# A nanobody against a Campylobacter HicB antitoxin

The surface this nanobody covers combines short strands, the loops around them and one face of a helix, with hydrophobic side chains lying beside acidic ones. It belongs to a HicB family antitoxin from Campylobacter.

Target sequence: MKDLEYYLNLPYKIEIEKIPENDGGGYCAMMPEFKGTALFWGDGKSEVEALKDLKLAFKSALTGLIESGKKIPEPKAKTDKTKSIAITLKQSVIDRIDRHAKELGISRSALIFKGMDSYLNNVMKA

Starting nanobody: QVQLQESGGGLVQPGGSLRLSCAASGFTFSSYAMSWVRQAPEKGLEWVSTILRGGGTTYYKDSVKGRFTVSRDNAKNTLYLQMNSLKPEDAAQYYCARAGPKKVAQFPAGYDLRGQGTQVTVSS

In silico complex, binder last:
């Protein structure tokens, strides 16, 4: 079960805004990935103070989300790198993949990905 | 005396518009994030919109995005909600709420001050 500590250690984005003096000055910090799920922020006279205040508000918001059973967003991976893998297929399957990839104007790898993605989305619902 | 006073509610037809105002007094309005929340007779308190201190950052419940616009005038200590394309489901008592020290919205525990409200009725 994912708990408070799990989410506290995820690499969420933080945005900081300097507030015009006519509006009270200082800084406001927020976490944009929580738009639509929960709204919380931090305030301070400096960026550091706003971040510290945000951390306290974040803990409070997470506690409420966990208690209510709401789905909690997780940040996107910083990189999604392409990795090479080796697979073994019957020659007839390879030939069929290559023929259709050529017709579609895409690579062998792209067609394999599209096929696998479609299968996983349609079959792995439970 | 610390106070929030809502106004601008009324009866409108579906598709109509209303502009709600909330006058703040007795505290430094520009130091607080402010929210609009609403309550229909058979429902609990529902978050509608929030605007942060500077007025440039706003948030909306999904069902009101594109139809409602929250704004504030810190020089006049006033919070506004422009409601367009009103639907029967928007009928409720609307409250202006000040975010409390926990600085969390979308939950009732996140507000430390709320006005008496103004009624919005949408009838077909």
């Amino acid at each position: 079960m994912k708990d408070l500590e799990y989410y506290l250690n995820l690499p969420y984005k933080i945005e900081i805004e300097k507030i015009p003096e006519n509006d009270g000055g200082g800084y406001c910090a927020m976490m944009p990935e929580f738009k639509g799920t929960a709204l919380f922020w931090g305030d301070g006279k400096s960026e550091v103070e706003a971040l510290k205040d945000l951390k306290l508000a974040f803990k409070s918001a997470l506690t409420g989300l966990i208690e209510s059973g709401k789905k909690i967003p997780e940040p996107k991976a910083k990189t999604d790198k392409t990795k090479s893998i080796a697979i073994t297929l019957k020659q007839s399957v390879i030939d069929r993949i290559d023929r259709h990839a050529k017709e579609l104007g895409i690579s062998r790898s792209a067609l394999i990905f599209k096929g696998m993605d479609s299968y996983l989305n349609n079959v792995m619902k439970a | 005396q610390v106070q929030l006073q809502e106004s601008g509610g009324g009866l409108v037809q579906p598709g109509g518009s209303l502009r709600l105002s909330c006058a703040a007094s007795g505290f430094t309005f520009s130091s607080y994030a402010m929210s609009w929340v609403r309550q229909a007779p058979e429902k609990g308190l529902e978050w509608v919109s929030t605007i942060l201190r500077g007025g440039g950052t706003t948030y909306y419940k999904d069902s009101v995005k594109g139809r409602f616009t929250v704004s504030r005038d810190n020089a006049k200590n006033t919070l506004y909600l422009q409601m367009n394309s009103l639907k029967p489901e928007d009928a409720a008592q609307y409250y202006c709420a000040r975010a409390g020290p926990k600085k969390v919205a979308q939950f009732p525990a996140g507000y430390d001050l709320r006005g008496q409200g103004t009624q919005v009725t949408v009838s077909s």

Numbering runs sequentially along each chain and follows no antibody scheme. Every structure and outcome here is computed, and none has been checked by experiment.

Round 1. Q: Binder Leu52, in CDR2, rests on target Trp41. Binder Lys103, in CDR3, lies against that tryptophan, hydrogen-bonds to its backbone and forms salt bridges with target Asp43 and Asp53. Is p.Leu52Ala/p.Lys103Ile predicted to bind less or more avidly than the start? A: Less avidly, so the start stays. No reliable pose emerges. Lost packing and lost charge are both plausible causes, and this round cannot separate them.

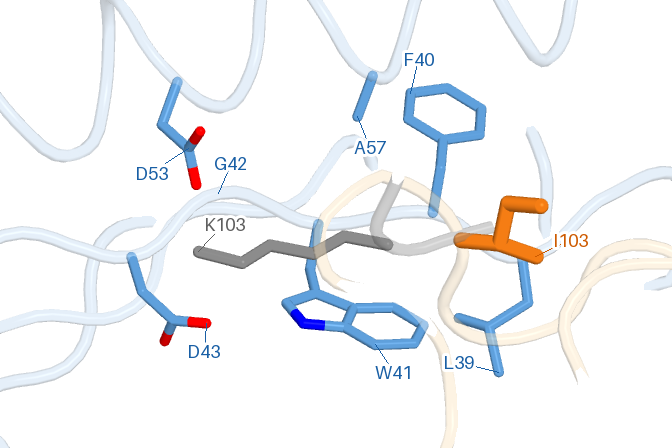
The p.Lys103Ile site, overlaid on the earlier pose, with the old side chain gray, the new one orange and target residues including Trp41, Asp43 and Asp53 blue. In every panel, a dashed line is a polar contact in that particular model; only those that persist from model to model count as bonds in the text.

Round 2. Q: Binder Lys102, in CDR3, only grazes target Ala57 on the helix. Does p.Lys102Asp make a better or a worse binder? A: Neither; the prediction is comparable, and the mutation is not kept. Aspartate grazes the same residue, which suggests that charge matters little here.

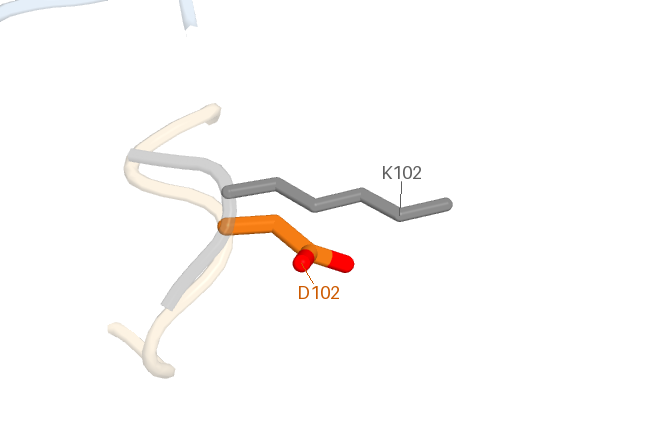
The p.Lys102Asp site, with no target residue near enough to draw.

Round 3. Q: Binder Gly55, in CDR2, has no stable contact, and Lys102 brushes target Ala57. What happens to binding with p.Gly55Ser/p.Lys102Asn? A: Predicted binding increases, making this the best design so far. Ser55 just reaches target Asp23 and Asn102 settles against target Ser60, while binder Tyr59 leaves target Lys35. A compact, neutral amide may suit the small polar serine on the helix, but either mutation could be responsible.

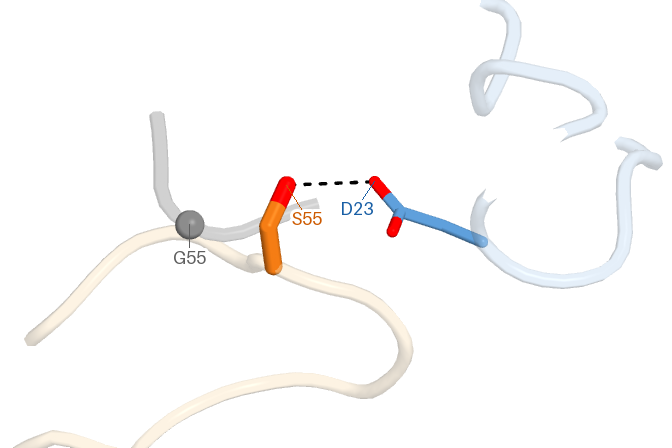
The p.Gly55Ser site beside target Asp23.

Round 4. Q: Binder Val104, in CDR3, sits against target Ala57, Ser60 and Ala61. What does p.Val104Asn do to affinity? A: It leaves predicted affinity about the same, and valine stays. Asparagine still contacts Ala61 and hydrogen-bonds to the Ala57 backbone, perhaps making up for the nonpolar packing it gives away.

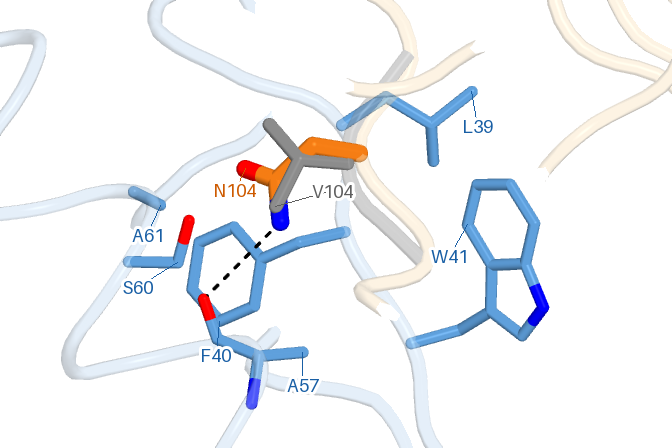
The p.Val104Asn site with target Ala57, Ser60 and Ala61.

Round 5. Q: Binder Lys103 lies along target Trp41 and pairs with Asp43 and Asp53. Is p.Lys103Leu expected to bind less or more avidly than the best design so far? A: Less avidly, so lysine stays. The variant cannot be placed on the target with confidence. Leucine is hydrophobic like the lysine stem, but probably suffers from having no charge to offer the aspartates.

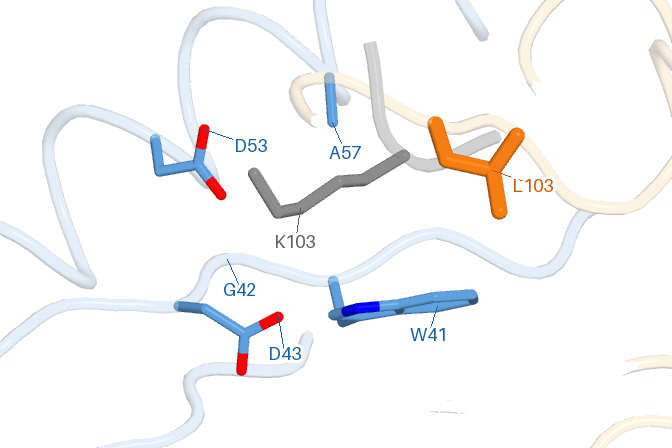
The p.Lys103Leu site with target Trp41, Asp43 and Asp53.

Round 6. Q: At that same lysine, between target Trp41 and the aspartates, does p.Lys103Arg make a better or a worse binder? A: A worse one in the prediction, and it is dropped. Arginine keeps the Trp41 packing and the Asp53 salt bridge, and binder Thr50 now meets Trp41, but the backbone hydrogen bond and the Asp43 contact disappear. Positive charge alone seems insufficient; the broader guanidinium group may fit less well.

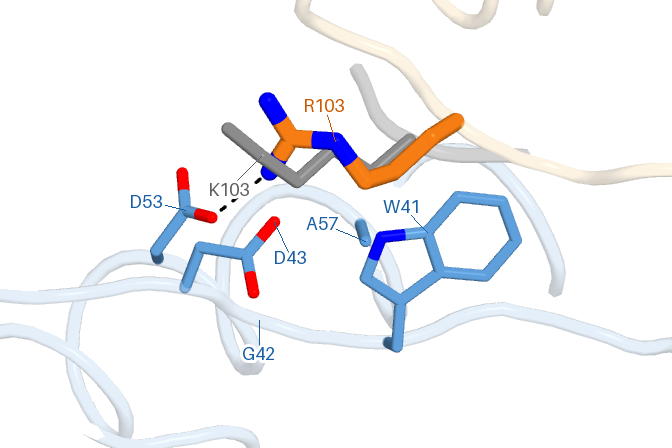
The p.Lys103Arg site with target Trp41, Asp43 and Asp53.

Round 7. Q: Binder Ala105, in CDR3, touches target Leu39, and their backbones share a hydrogen bond. What happens to binding with p.Ala105Gly? A: Computed binding decreases, so alanine stays. The hydrogen bond survives without the packing. Binder Lys103 also loses its salt bridge to target Asp43 and its packing against Asp53, although binder Ser55 gains a backbone hydrogen bond to target Glu17. The alanine methyl probably both fills space and steadies the loop.

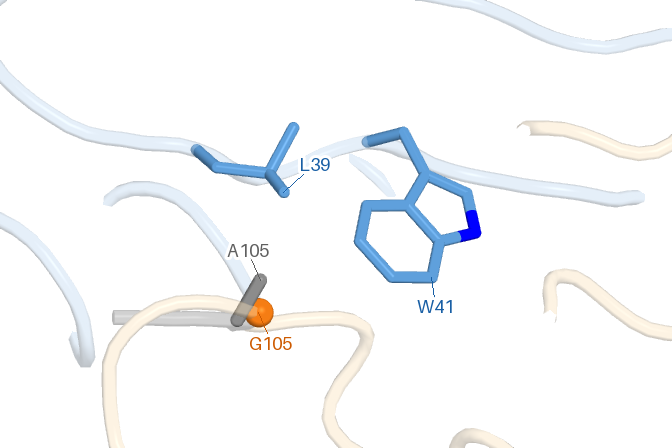
The p.Ala105Gly site with target Leu39 and Trp41.

Round 8. Q: Binder Arg53, in CDR2, contacts target Ile19, bonds to the Gly25 backbone and pairs with Asp43. Binder Gln106, in CDR3, hydrogen-bonds to the backbone of target Ala38 and Leu39. What does p.Arg53Asn/p.Gln106Met do to affinity? A: Modelled affinity hardly changes, and neither mutation is kept. Asn53 only skims target Trp41 and Asp43, while Met106 lies across target Thr37, Ala38 and Leu39. New packing may offset the lost polar contacts.

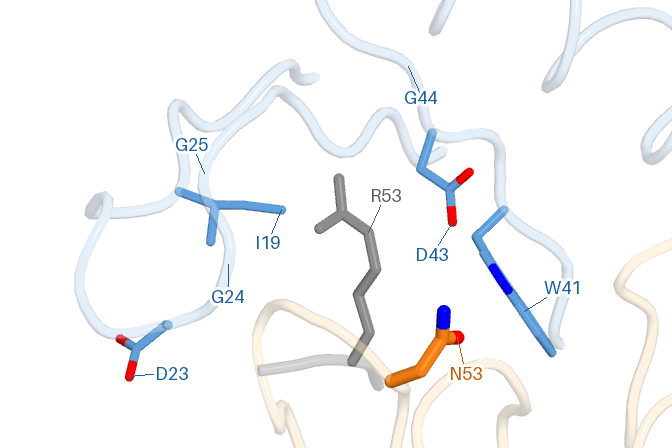
The p.Arg53Asn site with target Ile19, Gly25, Trp41 and Asp43.

Round 9. Q: Binder Phe107, in CDR3, covers Gly64 and Leu65 on the target helix. Is p.Phe107Tyr predicted to bind less or more avidly? A: Less avidly, so phenylalanine stays. Tyrosine makes only faint contact with Leu65, although binder Ala105 picks up target Trp41. The added hydroxyl may be too bulky or too polar for this patch.

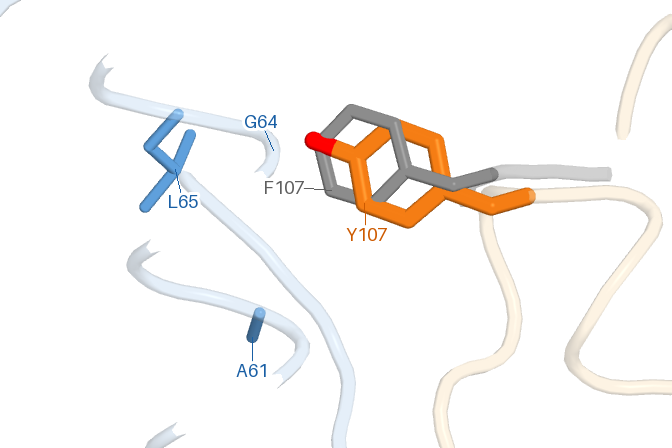
The p.Phe107Tyr site with target Ala61, Gly64 and Leu65.

Round 10. Q: Binder Ser55 just reaches target Asp23. Does p.Ser55Lys make a better or a worse binder? A: A better one by prediction, and it becomes the best design so far. Lys55 has no stable contact of its own to explain this. Elsewhere, binder Asn102 hydrogen-bonds to target Ser60, binder Val104 and Gln106 meet target Phe40 and Leu39 respectively, and binder Lys103 loses its salt bridge to target Asp43. Longer-range attraction to the acidic surface may contribute.

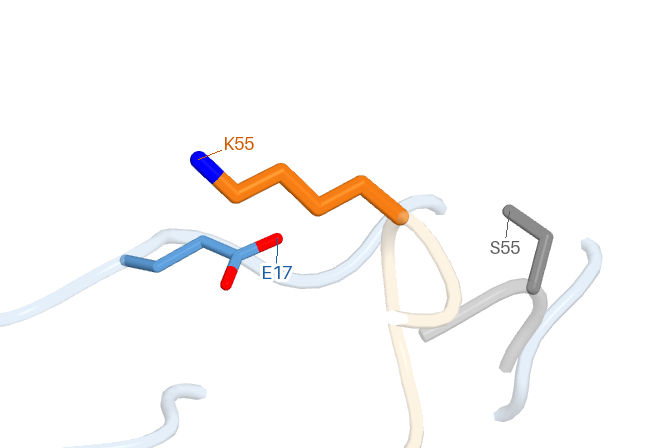
The p.Ser55Lys site near target Glu17, with the old binder overlaid on the new pose.

Round 11. Q: Binder Lys103 still bonds to the backbone of target Trp41, lies against Trp41 and Asp43, and pairs with Asp53. What happens to binding with p.Lys103Phe? A: Predicted binding falls steeply, and lysine stays. The ring retains only the Trp41 packing. Binder Asn102 trades its bond to target Ser60 for contact with Leu56, and binder Val104 leaves target Phe40 and Ala57. A bulky, uncharged ring beside the aspartates seems to unsettle this whole stretch of CDR3.

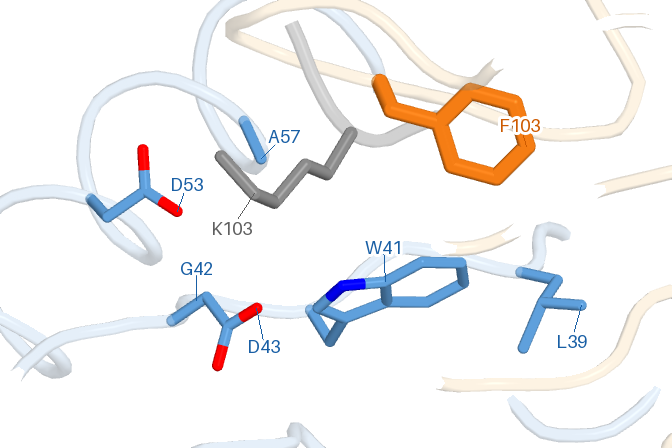
The p.Lys103Phe site with target Trp41, Asp43 and Asp53.

Round 12. Q: Binder Thr50, in CDR2, rests on target Leu39, while binder Pro101, in CDR3, grazes target Asp53. What does p.Thr50Asn/p.Pro101Leu do to affinity? A: It sharply reduces computed affinity, and both mutations are dropped. Asn50 contacts target Leu39 and Trp41, and Leu101 still grazes Asp53. Binder Ser30 and Arg53 even gain contacts with target Asp23 and Tyr27 respectively, so the contacts do not explain the fall. An amide in hydrophobic surroundings or a looser CDR3 might.

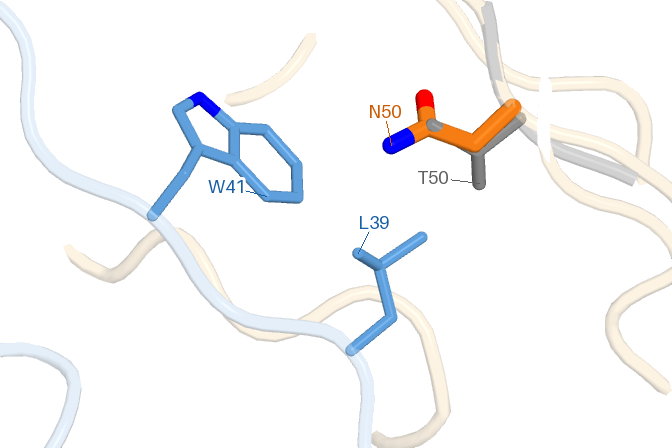
The p.Thr50Asn site with target Leu39 and Trp41.

Round 13. Q: Binder Pro101 scarcely reaches target Asp53. Is p.Pro101Ser expected to bind less or more avidly? A: Less avidly, so proline stays. Serine has no lasting contact with the target. With so little contact to lose, the likelier cost is losing proline's restraint on the loop backbone.

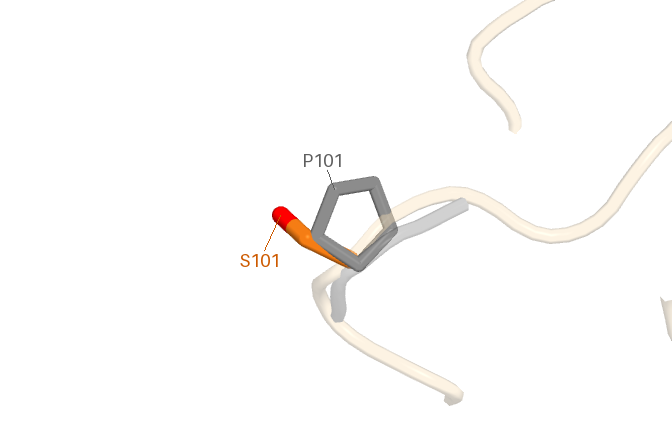
The p.Pro101Ser site, with no target residue near enough to draw.

Round 14. Q: Binder Gly54, in CDR2, brushes target Asp23. Does p.Gly54Ser make a better or a worse binder? A: A far better one in the prediction, and it is carried forward. Serine only skims target Ile19, Pro20 and Asp23, but its neighbour Lys55 now forms a backbone hydrogen bond and a salt bridge with Asp23. Binder Asn102 gains packing against target Ser60, while binder Arg53 loses its salt bridge to target Asp43 and binder Val104 leaves target Phe40. Replacing a flexible glycine may favor a loop shape that presents Lys55 to the aspartate.

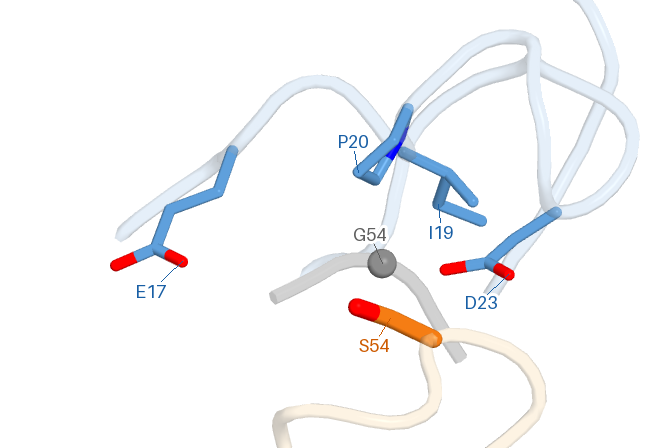
The p.Gly54Ser site with target Ile19, Pro20 and Asp23.

Round 15. Q: Binder Leu52 rests on target Trp41, and binder Lys55 holds target Asp23. What happens to binding with p.Leu52Tyr/p.Lys55Arg? A: Modelled binding decreases greatly, and neither mutation is kept. Tyr52 still meets Trp41, and Arg55 keeps the salt bridge but loses the backbone hydrogen bond and packing with Asp23. Either larger side chain could be displacing CDR2.

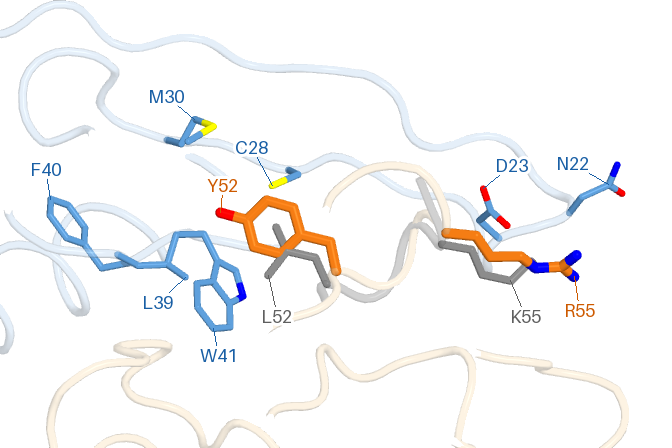
The p.Leu52Tyr/p.Lys55Arg sites with target Asp23, Leu39 and Trp41.

The best design overall comes from round 14. It differs from the start by p.Gly54Ser/p.Gly55Lys/p.Lys102Asn and is predicted to bind far better, with a confidently modelled interface.

Final nanobody: QVQLQESGGGLVQPGGSLRLSCAASGFTFSSYAMSWVRQAPEKGLEWVSTILRSKGTTYYKDSVKGRFTVSRDNAKNTLYLQMNSLKPEDAAQYYCARAGPNKVAQFPAGYDLRGQGTQVTVSS

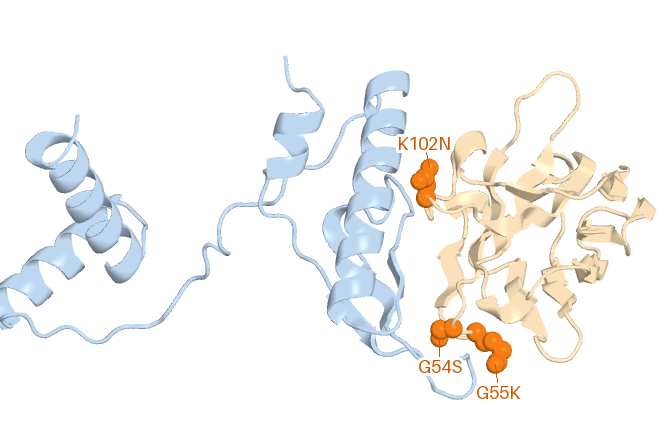
The whole final complex, with the target pale blue, the binder pale orange and the side chains that differ from the start as orange spheres.

So what does this target want from a binder? The predictions favor close packing around target Leu39 and Trp41, supplied by binder Ala33, Trp47, Thr50, Leu52, Tyr59, Ala99 and Ala105, with backbone hydrogen bonds from binder positions 103 and 105. In CDR3 they favor lysine at 103 to reach past the tryptophan to the aspartates, proline at 101, alanine at 105 and phenylalanine at 107 against the helix. In CDR2 they favor serine at 54 beside a lysine at 55 that faces target Asp23.

Binder positions 102 and 104 appear more tolerant, as do 53 and 106 when changed together. The predictions argue against hydrophobic residues or arginine at 103, serine at 101, glycine at 105 and tyrosine at 107. They also strongly disfavor p.Thr50Asn/p.Pro101Leu and p.Leu52Tyr/p.Lys55Arg, each judged only as a pair.